Notes on a minibinder for a bacterial phosphoesterase

The binder covered an exposed strand edge on a bacterial phosphoesterase, along with a neighbouring helix end and loop. This surface offered free backbone hydrogen-bonding groups, small hydrophobic patches and several acidic side chains. All structures and binding effects below were computed, and none was measured.

Target sequence: MVKLGIISDTHLNRVTDEFSNTIKNIFREVDLIIHAGDMTSLFVYDYLSNWNISAVRGNMDDLDLQNILPEKRIEEIEGRRIGIIHGRGSPYGLGNLVFNEFQDVDIIIFGHSHIPFYEKKGKVEMFNPGSYKGLSGQSGTVGIIEIDDSLRFEHIQVR

Starting binder, 93 residues: MEFYSIMLRVPNDEDVVRRVARAIAELVEEFLGEEVEPGRERKGGRPLLYQSPNFELWARKADDENVYLMIVFKDLTEEEAREFKERLQRLLS

In silico complex, binder last:
Amino acid sequence: MVKLGIISDTHLNRVTDEFSNTIKNIFREVDLIIHAGDMTSLFVYDYLSNWNISAVRGNMDDLDLQNILPEKRIEEIEGRRIGIIHGRGSPYGLGNLVFNEFQDVDIIIFGHSHIPFYEKKGKVEMFNPGSYKGLSGQSGTVGIIEIDDSLRFEHIQVR
Amino acid sequence: MEFYSIMLRVPNDEDVVRRVARAIAELVEEFLGEEVEPGRERKGGRPLLYQSPNFELWARKADDENVYLMIVFKDLTEEEAREFKERLQRLLS
């Protein structure tokens, strides 16, 4: 069984004690962290790279980070193909937009909308962990994906 | 720029890990036409075993029985990624 920590839209300029404690606690036993974009600083990326990390750039990421991260990527894990992309544009139609960015994948992980989301579209599992930061007046979220003979998806609220 | 990664599980045996990592590095050197060198970094307790401009190979202990090897390519087409995966599977079988 492989355990993935899924996080997006952190929108942090630096690593705070709150953030590092949250990561160490919630992602304690994950095998890989996937960040779906809008980090936004290289300091945050450097911190998260203390784990196995797979990240893509978002539209709000600092320029230096955008220069080293790809727009999209594919991960091969335990016989599953995972497409990762931040996304763009309006929340309306975002699922279709990101779905059309990949072929022959089992899971698509995306961000951008800040909306925790899960839907099976055909044979593809679509997952948005929501925004770590959260919207005004609301708690943020992250995700956990477990991979073995089956796939399990979970959203977890963070403070 | 599009990244392609594969995470493998191999037995937690130093000789096996070293042999598999070297075999991967040699395949990558042929596949990319780039010189692959031993890595010089550790991050979060994870050694970078091999690297080239467009490739990294990291290791991480998974548990007492297994090690994860993470193969990262920084610039492959989907067709090249498919071809590499097939060659890797043949190498490890």

The binder's first strand paired with the target's edge, Phe3, Ser5 and Met7 making backbone hydrogen bonds to target Ile74 and Glu76. A binder loop carrying Lys43 and Arg46 lay against target Asp46 and Ser49 through Asn52. Each variant was built on the current lead, initially this starting design, and compared with it. All changes refer to binder positions.

M1I+G44S altered two loop residues. Met1 had rested on target Ile68, Leu69 and Pro70, and the Gly44 backbone had hydrogen-bonded to target Asn50. Under this variant, interaction with the target was predicted to be essentially unaffected, and the lead stayed. Ile1 lay on target Ile74 instead, while Ser44 touched and bonded to Asn50. The new contacts may simply have substituted for the old.

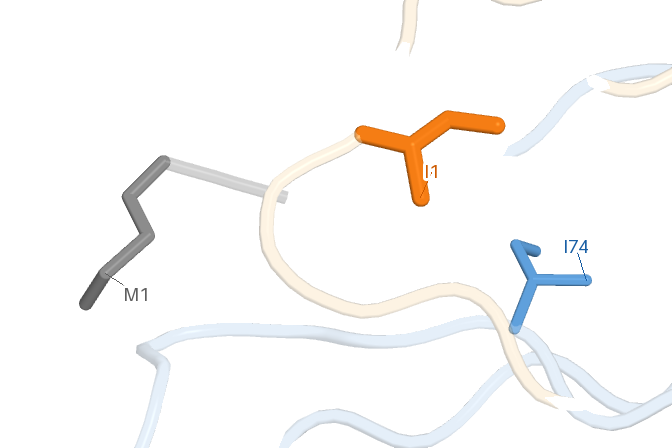
M1I near target Ile74, with the old binder overlaid on the new pose; in close-ups the old side chain is gray, the new one orange and target residues blue. These views use one predicted model apiece and draw its polar contacts as dashes; the text follows the consensus of the predictions, so the two can differ.

M7I+K85R changed first-strand Met7, which touched target Val2 and Ile77, and second-helix Lys85, which formed a salt bridge with target Glu76. According to the prediction, the pair made the binder much worse at holding the target. Ile7 kept its backbone bond but traded target Val2 for Leu32. Arg85 kept the salt bridge but came close to target Arg81. Charge repulsion or the stiffer, branched isoleucine could have been responsible.

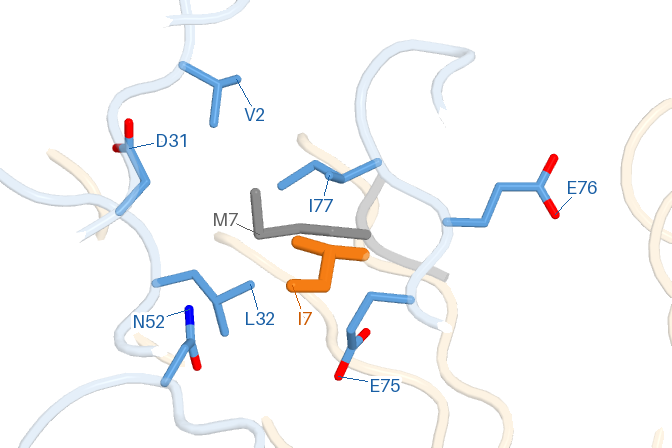
M7I with target Val2, Leu32, Glu76 and Ile77.

M1R+I6R+R9L replaced Met1 on the patch around target Pro70, Ile6 against target Glu76, and Arg9, the salt-bridge partner of target Glu78. The resulting complex was likely far looser than with the current lead. No reliable binding arrangement emerged, so new contacts could not be read. Two hydrophobic residues had become charged and a charge pair had been removed, any of which might have mattered.

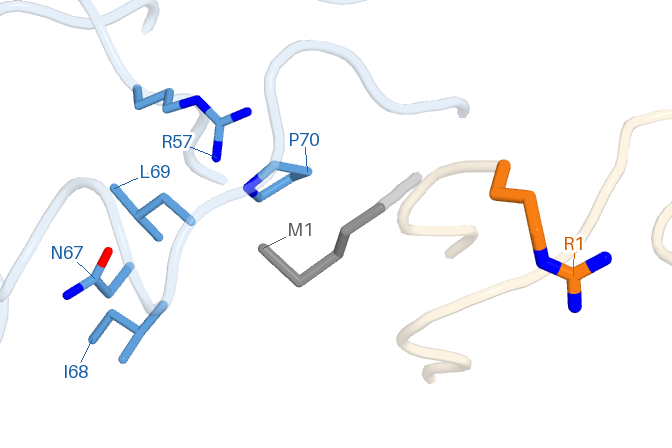
M1R beside target Arg57, Ile68, Leu69 and Pro70, with the variant overlaid on the earlier design's pose.

Logged E2D+M70S. Glu2, in the opening loop, had touched target Lys72, and fourth-strand Met70 had lain against target Leu32 and Asn52. Predicted affinity was maintained, leaving the lead in place. Asp2 still reached Lys72, while Ser70 only grazed Asn52, suggesting that the methionine's bulk contributed little.

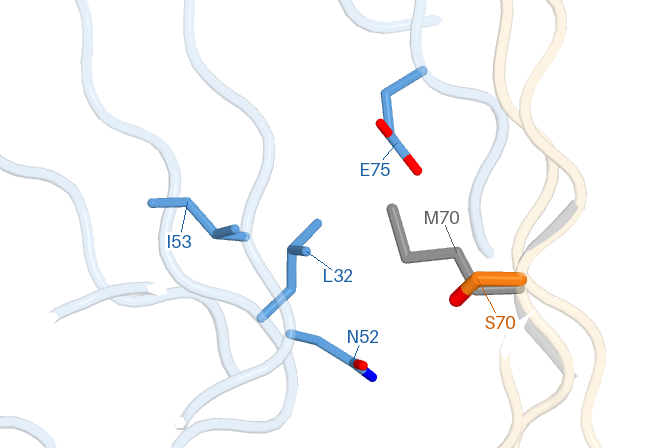
M70S with target Leu32, Asn52, Ile53 and Glu75.

Y4A+E78A trimmed first-strand Tyr4, which covered target Ile74 and Glu76 and hydrogen-bonded to the latter, and the binder's second-helix Glu78, which brushed target Arg81 and Gln103. When these entered the lead, modelled binding declined. Ala4 scarcely reached Ile74, although Ala78 now touched it. Losing the tyrosine's ring and hydroxyl seemed the likelier cause, but it was not tested alone.

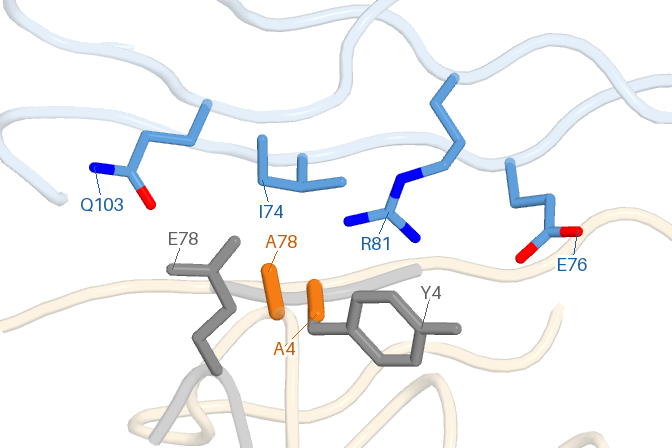
Y4A+E78A with target Ile74, Glu76, Arg81 and Gln103.

R9Q+V72T changed Arg9, paired with target Glu78, and fourth-strand Val72, at the fringe of target Arg73. The computed interaction was about as favourable as before, and neither change was kept. Gln9 hardly met Glu78, and Thr72 remained peripheral. The Arg9 salt bridge appeared dispensable, though a new one between binder Glu2 and target Lys72 may have compensated.

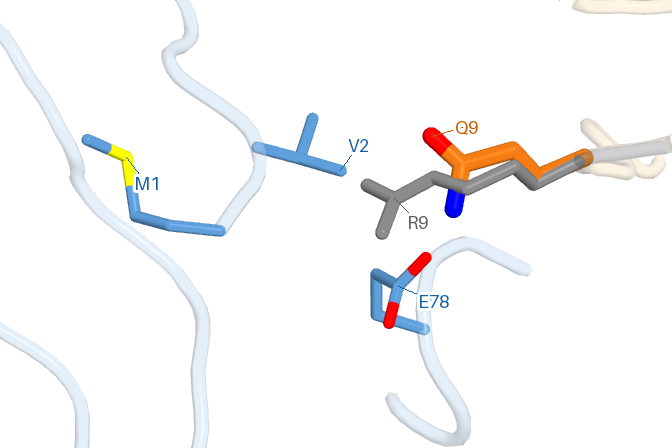
R9Q with target Met1, Val2 and Glu78.

R60K+Y68F changed two residues facing target Asp31. Third-strand Arg60 had formed a salt bridge with it, and fourth-strand Tyr68 had rested on it and on target Val2. The prediction made this binder better at holding the target, and it became the current lead. Lys60 lost the bridge and only skimmed target Val30 and Asn52, while Phe68 kept both ring contacts. Binder Glu2 again paired with target Lys72. Dropping the tyrosine hydroxyl may have eased packing against valine, but the contacts did not clearly explain the gain.

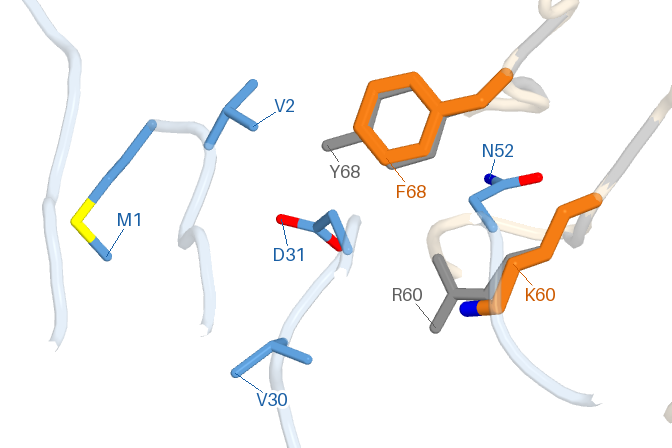
R60K+Y68F with target Val2, Val30, Asp31 and Asn52.

S5N+R46A changed two hydrogen-bonding residues. Ser5 had bonded to target Arg73 and Glu75 from the middle of the paired strand. Arg46 had lain along target Trp51 and Asn52, bonding to Asn52 and to the backbone of Ser49 and Trp51. The complex was expected to be much looser than with the lead, and no dependable pose was found. Asparagine may have crowded the strand pairing, and alanine could not supply arginine's bonds, but the two effects were not separable.

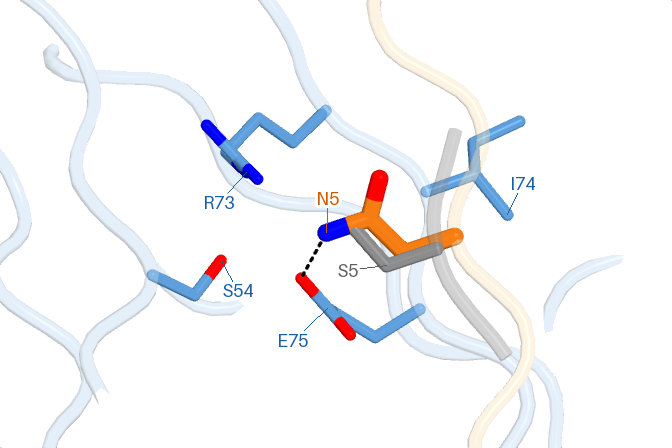
S5N with target Ser54, Arg73, Ile74 and Glu75.

Logged E2Q+F3R. Glu2 had paired with target Lys72, and the Phe3 ring had sat on target Pro70 and Arg73. Predicted affinity worsened sharply. Gln2 lost the salt bridge. Arg3 retained the packing and gained a bond to the target Ile68 backbone, but placed its positive charge beside Arg73. That repulsion plausibly outweighed the added bond.

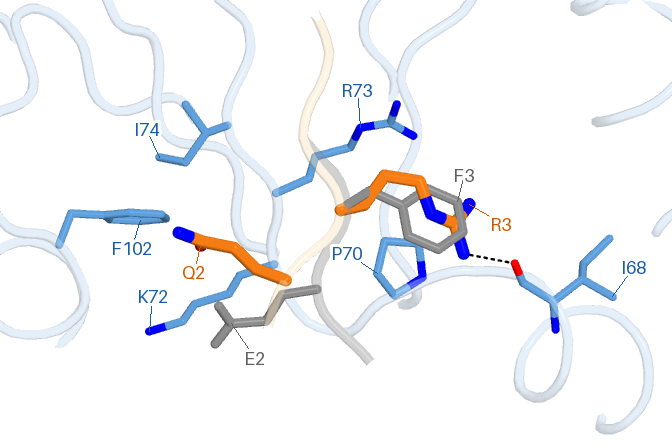
E2Q+F3R with target Ile68, Pro70, Lys72 and Arg73.

F3W+K61E+M70Q replaced Phe3 on target Pro70 and Arg73, third-strand Lys61, which had no lasting target contact, and Met70 by target Leu32 and Asn52. With these in the lead, modelled binding held steady, and they were not carried forward. Trp3 kept the same partners, Glu61 stayed clear, and Gln70 hydrogen-bonded to target Glu75 and the Ile53 backbone. The Pro70 site apparently had room for a larger ring.

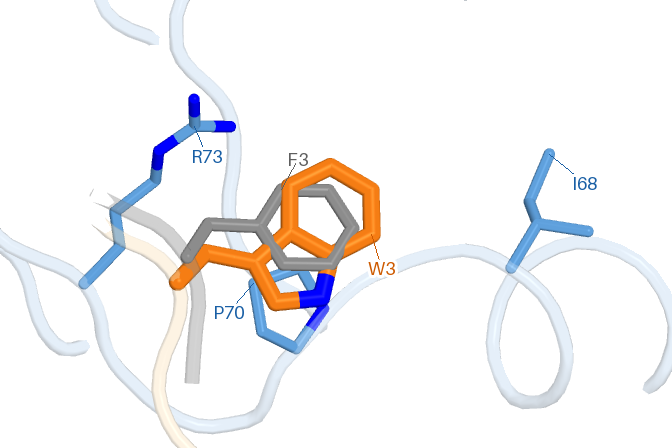
F3W with target Ile68, Pro70 and Arg73.

E2V+K85A changed two charged residues, Glu2 opposite target Lys72 and Lys85 opposite target Glu76. Under this variant, the predicted interaction was disfavoured. Val2 touched target Lys72 and Ile74, Ala85 made no stable contact, and both salt bridges disappeared. Since the starting design had lacked the Glu2 bridge, Lys85 was a reasonable suspect, though either loss could have contributed.

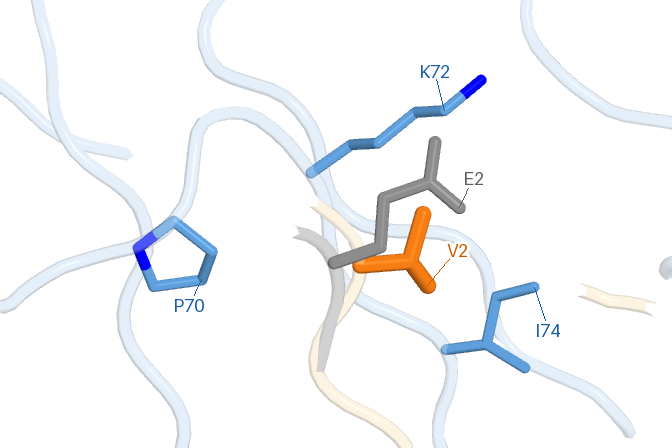
E2V with target Pro70, Lys72 and Ile74.

F3Y+R9Q+F68L altered Phe3 on target Pro70 and Arg73, Arg9 at target Glu78, and Phe68 on target Val2 and Asp31. According to the prediction, the binder became far worse at holding the target. Tyr3 added a bond to the target Ile68 backbone, Gln9 lost its salt bridge, and Leu68 no longer reached Val2. R9Q had been tolerated earlier, which cast more suspicion on the new hydroxyl or the missing ring.

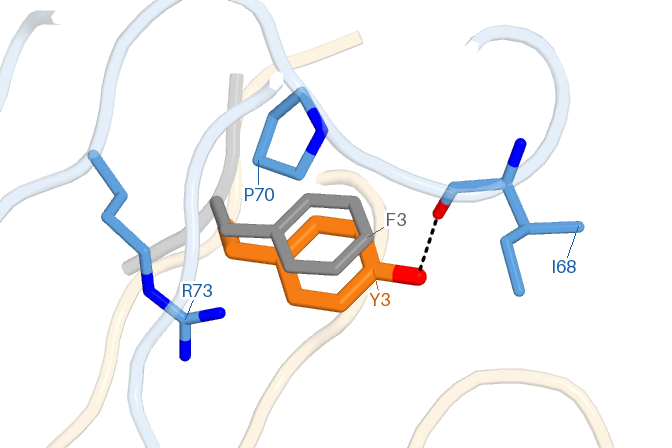
F3Y with target Ile68, Pro70 and Arg73.

K60S+V72I+L76M changed three marginal residues. Lys60 had skimmed target Val30 and Asn52, Val72 had grazed target Arg73, and Leu76, in a loop, had no consistent contact. This complex was likely tighter than with the current lead, which the variant replaced. Ser60 formed a hydrogen bond to Asn52, while Ile72 and Met76 gained no target contacts. The short polar side chain may have suited the asparagine, although the other changes could have helped within the binder's fold.

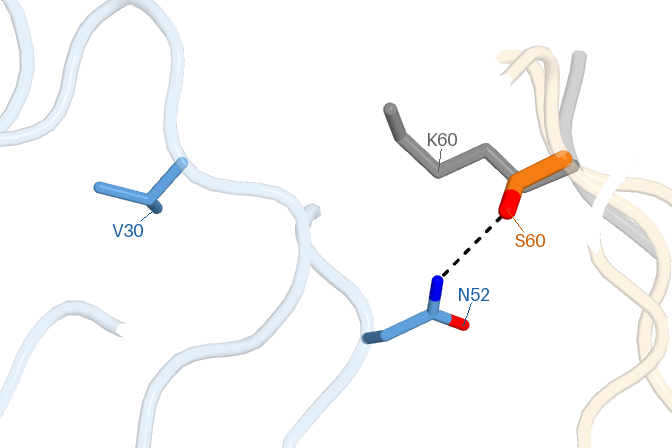
K60S with target Val30 and Asn52.

Logged M1W+K43Q+F68I. Met1 by now had no regular contact, Lys43 had paired with target Asp46 and touched Ser49 and Asn50, and Phe68 had covered target Val2 and Asp31. Predicted affinity worsened. Trp1 spread across target Asn67 through Pro70 and made a backbone bond to Glu71. However, Gln43 kept only Ser49, Ile68 of the binder missed target Val2, and the Arg9 bridge lapsed. These losses apparently outweighed the added terminal packing.

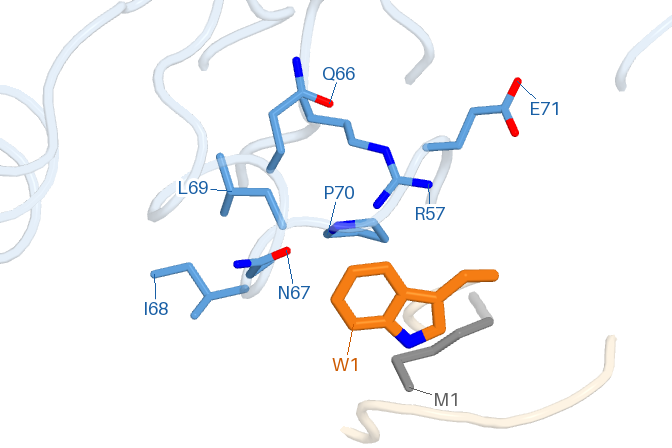
M1W with target Asn67, Ile68, Leu69, Pro70 and Glu71.

I6V+M70Q changed Ile6, against target Glu76, and Met70, against target Leu32. When both were introduced, computed binding held steady, and the lead was retained. Val6 still touched Glu76, and Gln70 again bonded to target Glu75 and the Ile53 backbone. Binder Ser5 lost its own bond to Glu75, so one polar contact may have displaced another.

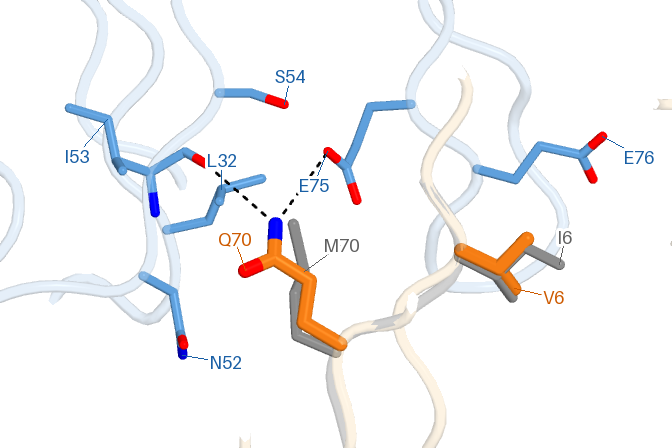
I6V+M70Q with target Leu32, Ile53, Glu75 and Glu76.

The best design overall was the K60S+V72I+L76M variant, differing from the start by R60S+Y68F+V72I+L76M. It was predicted to bind better than the starting design, with a confidently modelled interface.

Final sequence: MEFYSIMLRVPNDEDVVRRVARAIAELVEEFLGEEVEPGRERKGGRPLLYQSPNFELWASKADDENVFLMIIFKDMTEEEAREFKERLQRLLS

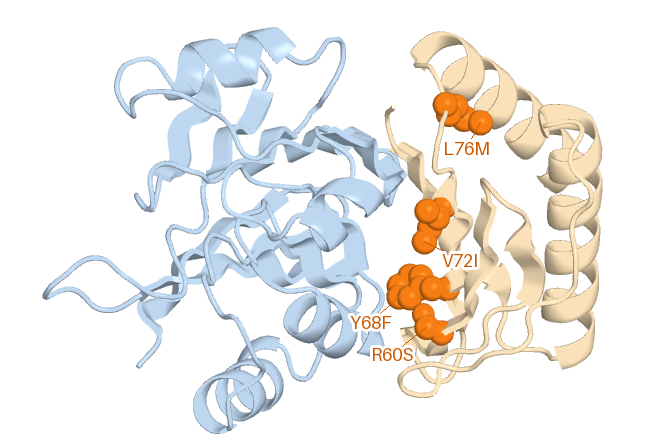
The whole final complex, with the target pale blue, the binder pale orange and side chains that differ from the start as orange spheres.

The predictions favoured a binder strand paired with target Ile74 and Glu76, bearing phenylalanine or tryptophan at position 3 over target Pro70, tyrosine at 4 and small, polar serine at 5. Around it they favoured Met7 by target Ile77, Lys43 and Lys85 opposite target Asp46 and Glu76, Arg46 and Ser60 bonding to target Asn52, and Phe68 against target Val2. Binder positions 1, 9 and 70 looked more permissive. The predictions argued against arginine next to target Arg73 or Arg81, tyrosine at 3, aliphatic residues at 68, and alanine at 4, 46 or 85. Because every variant combined changes, each of these preferences remained an inference.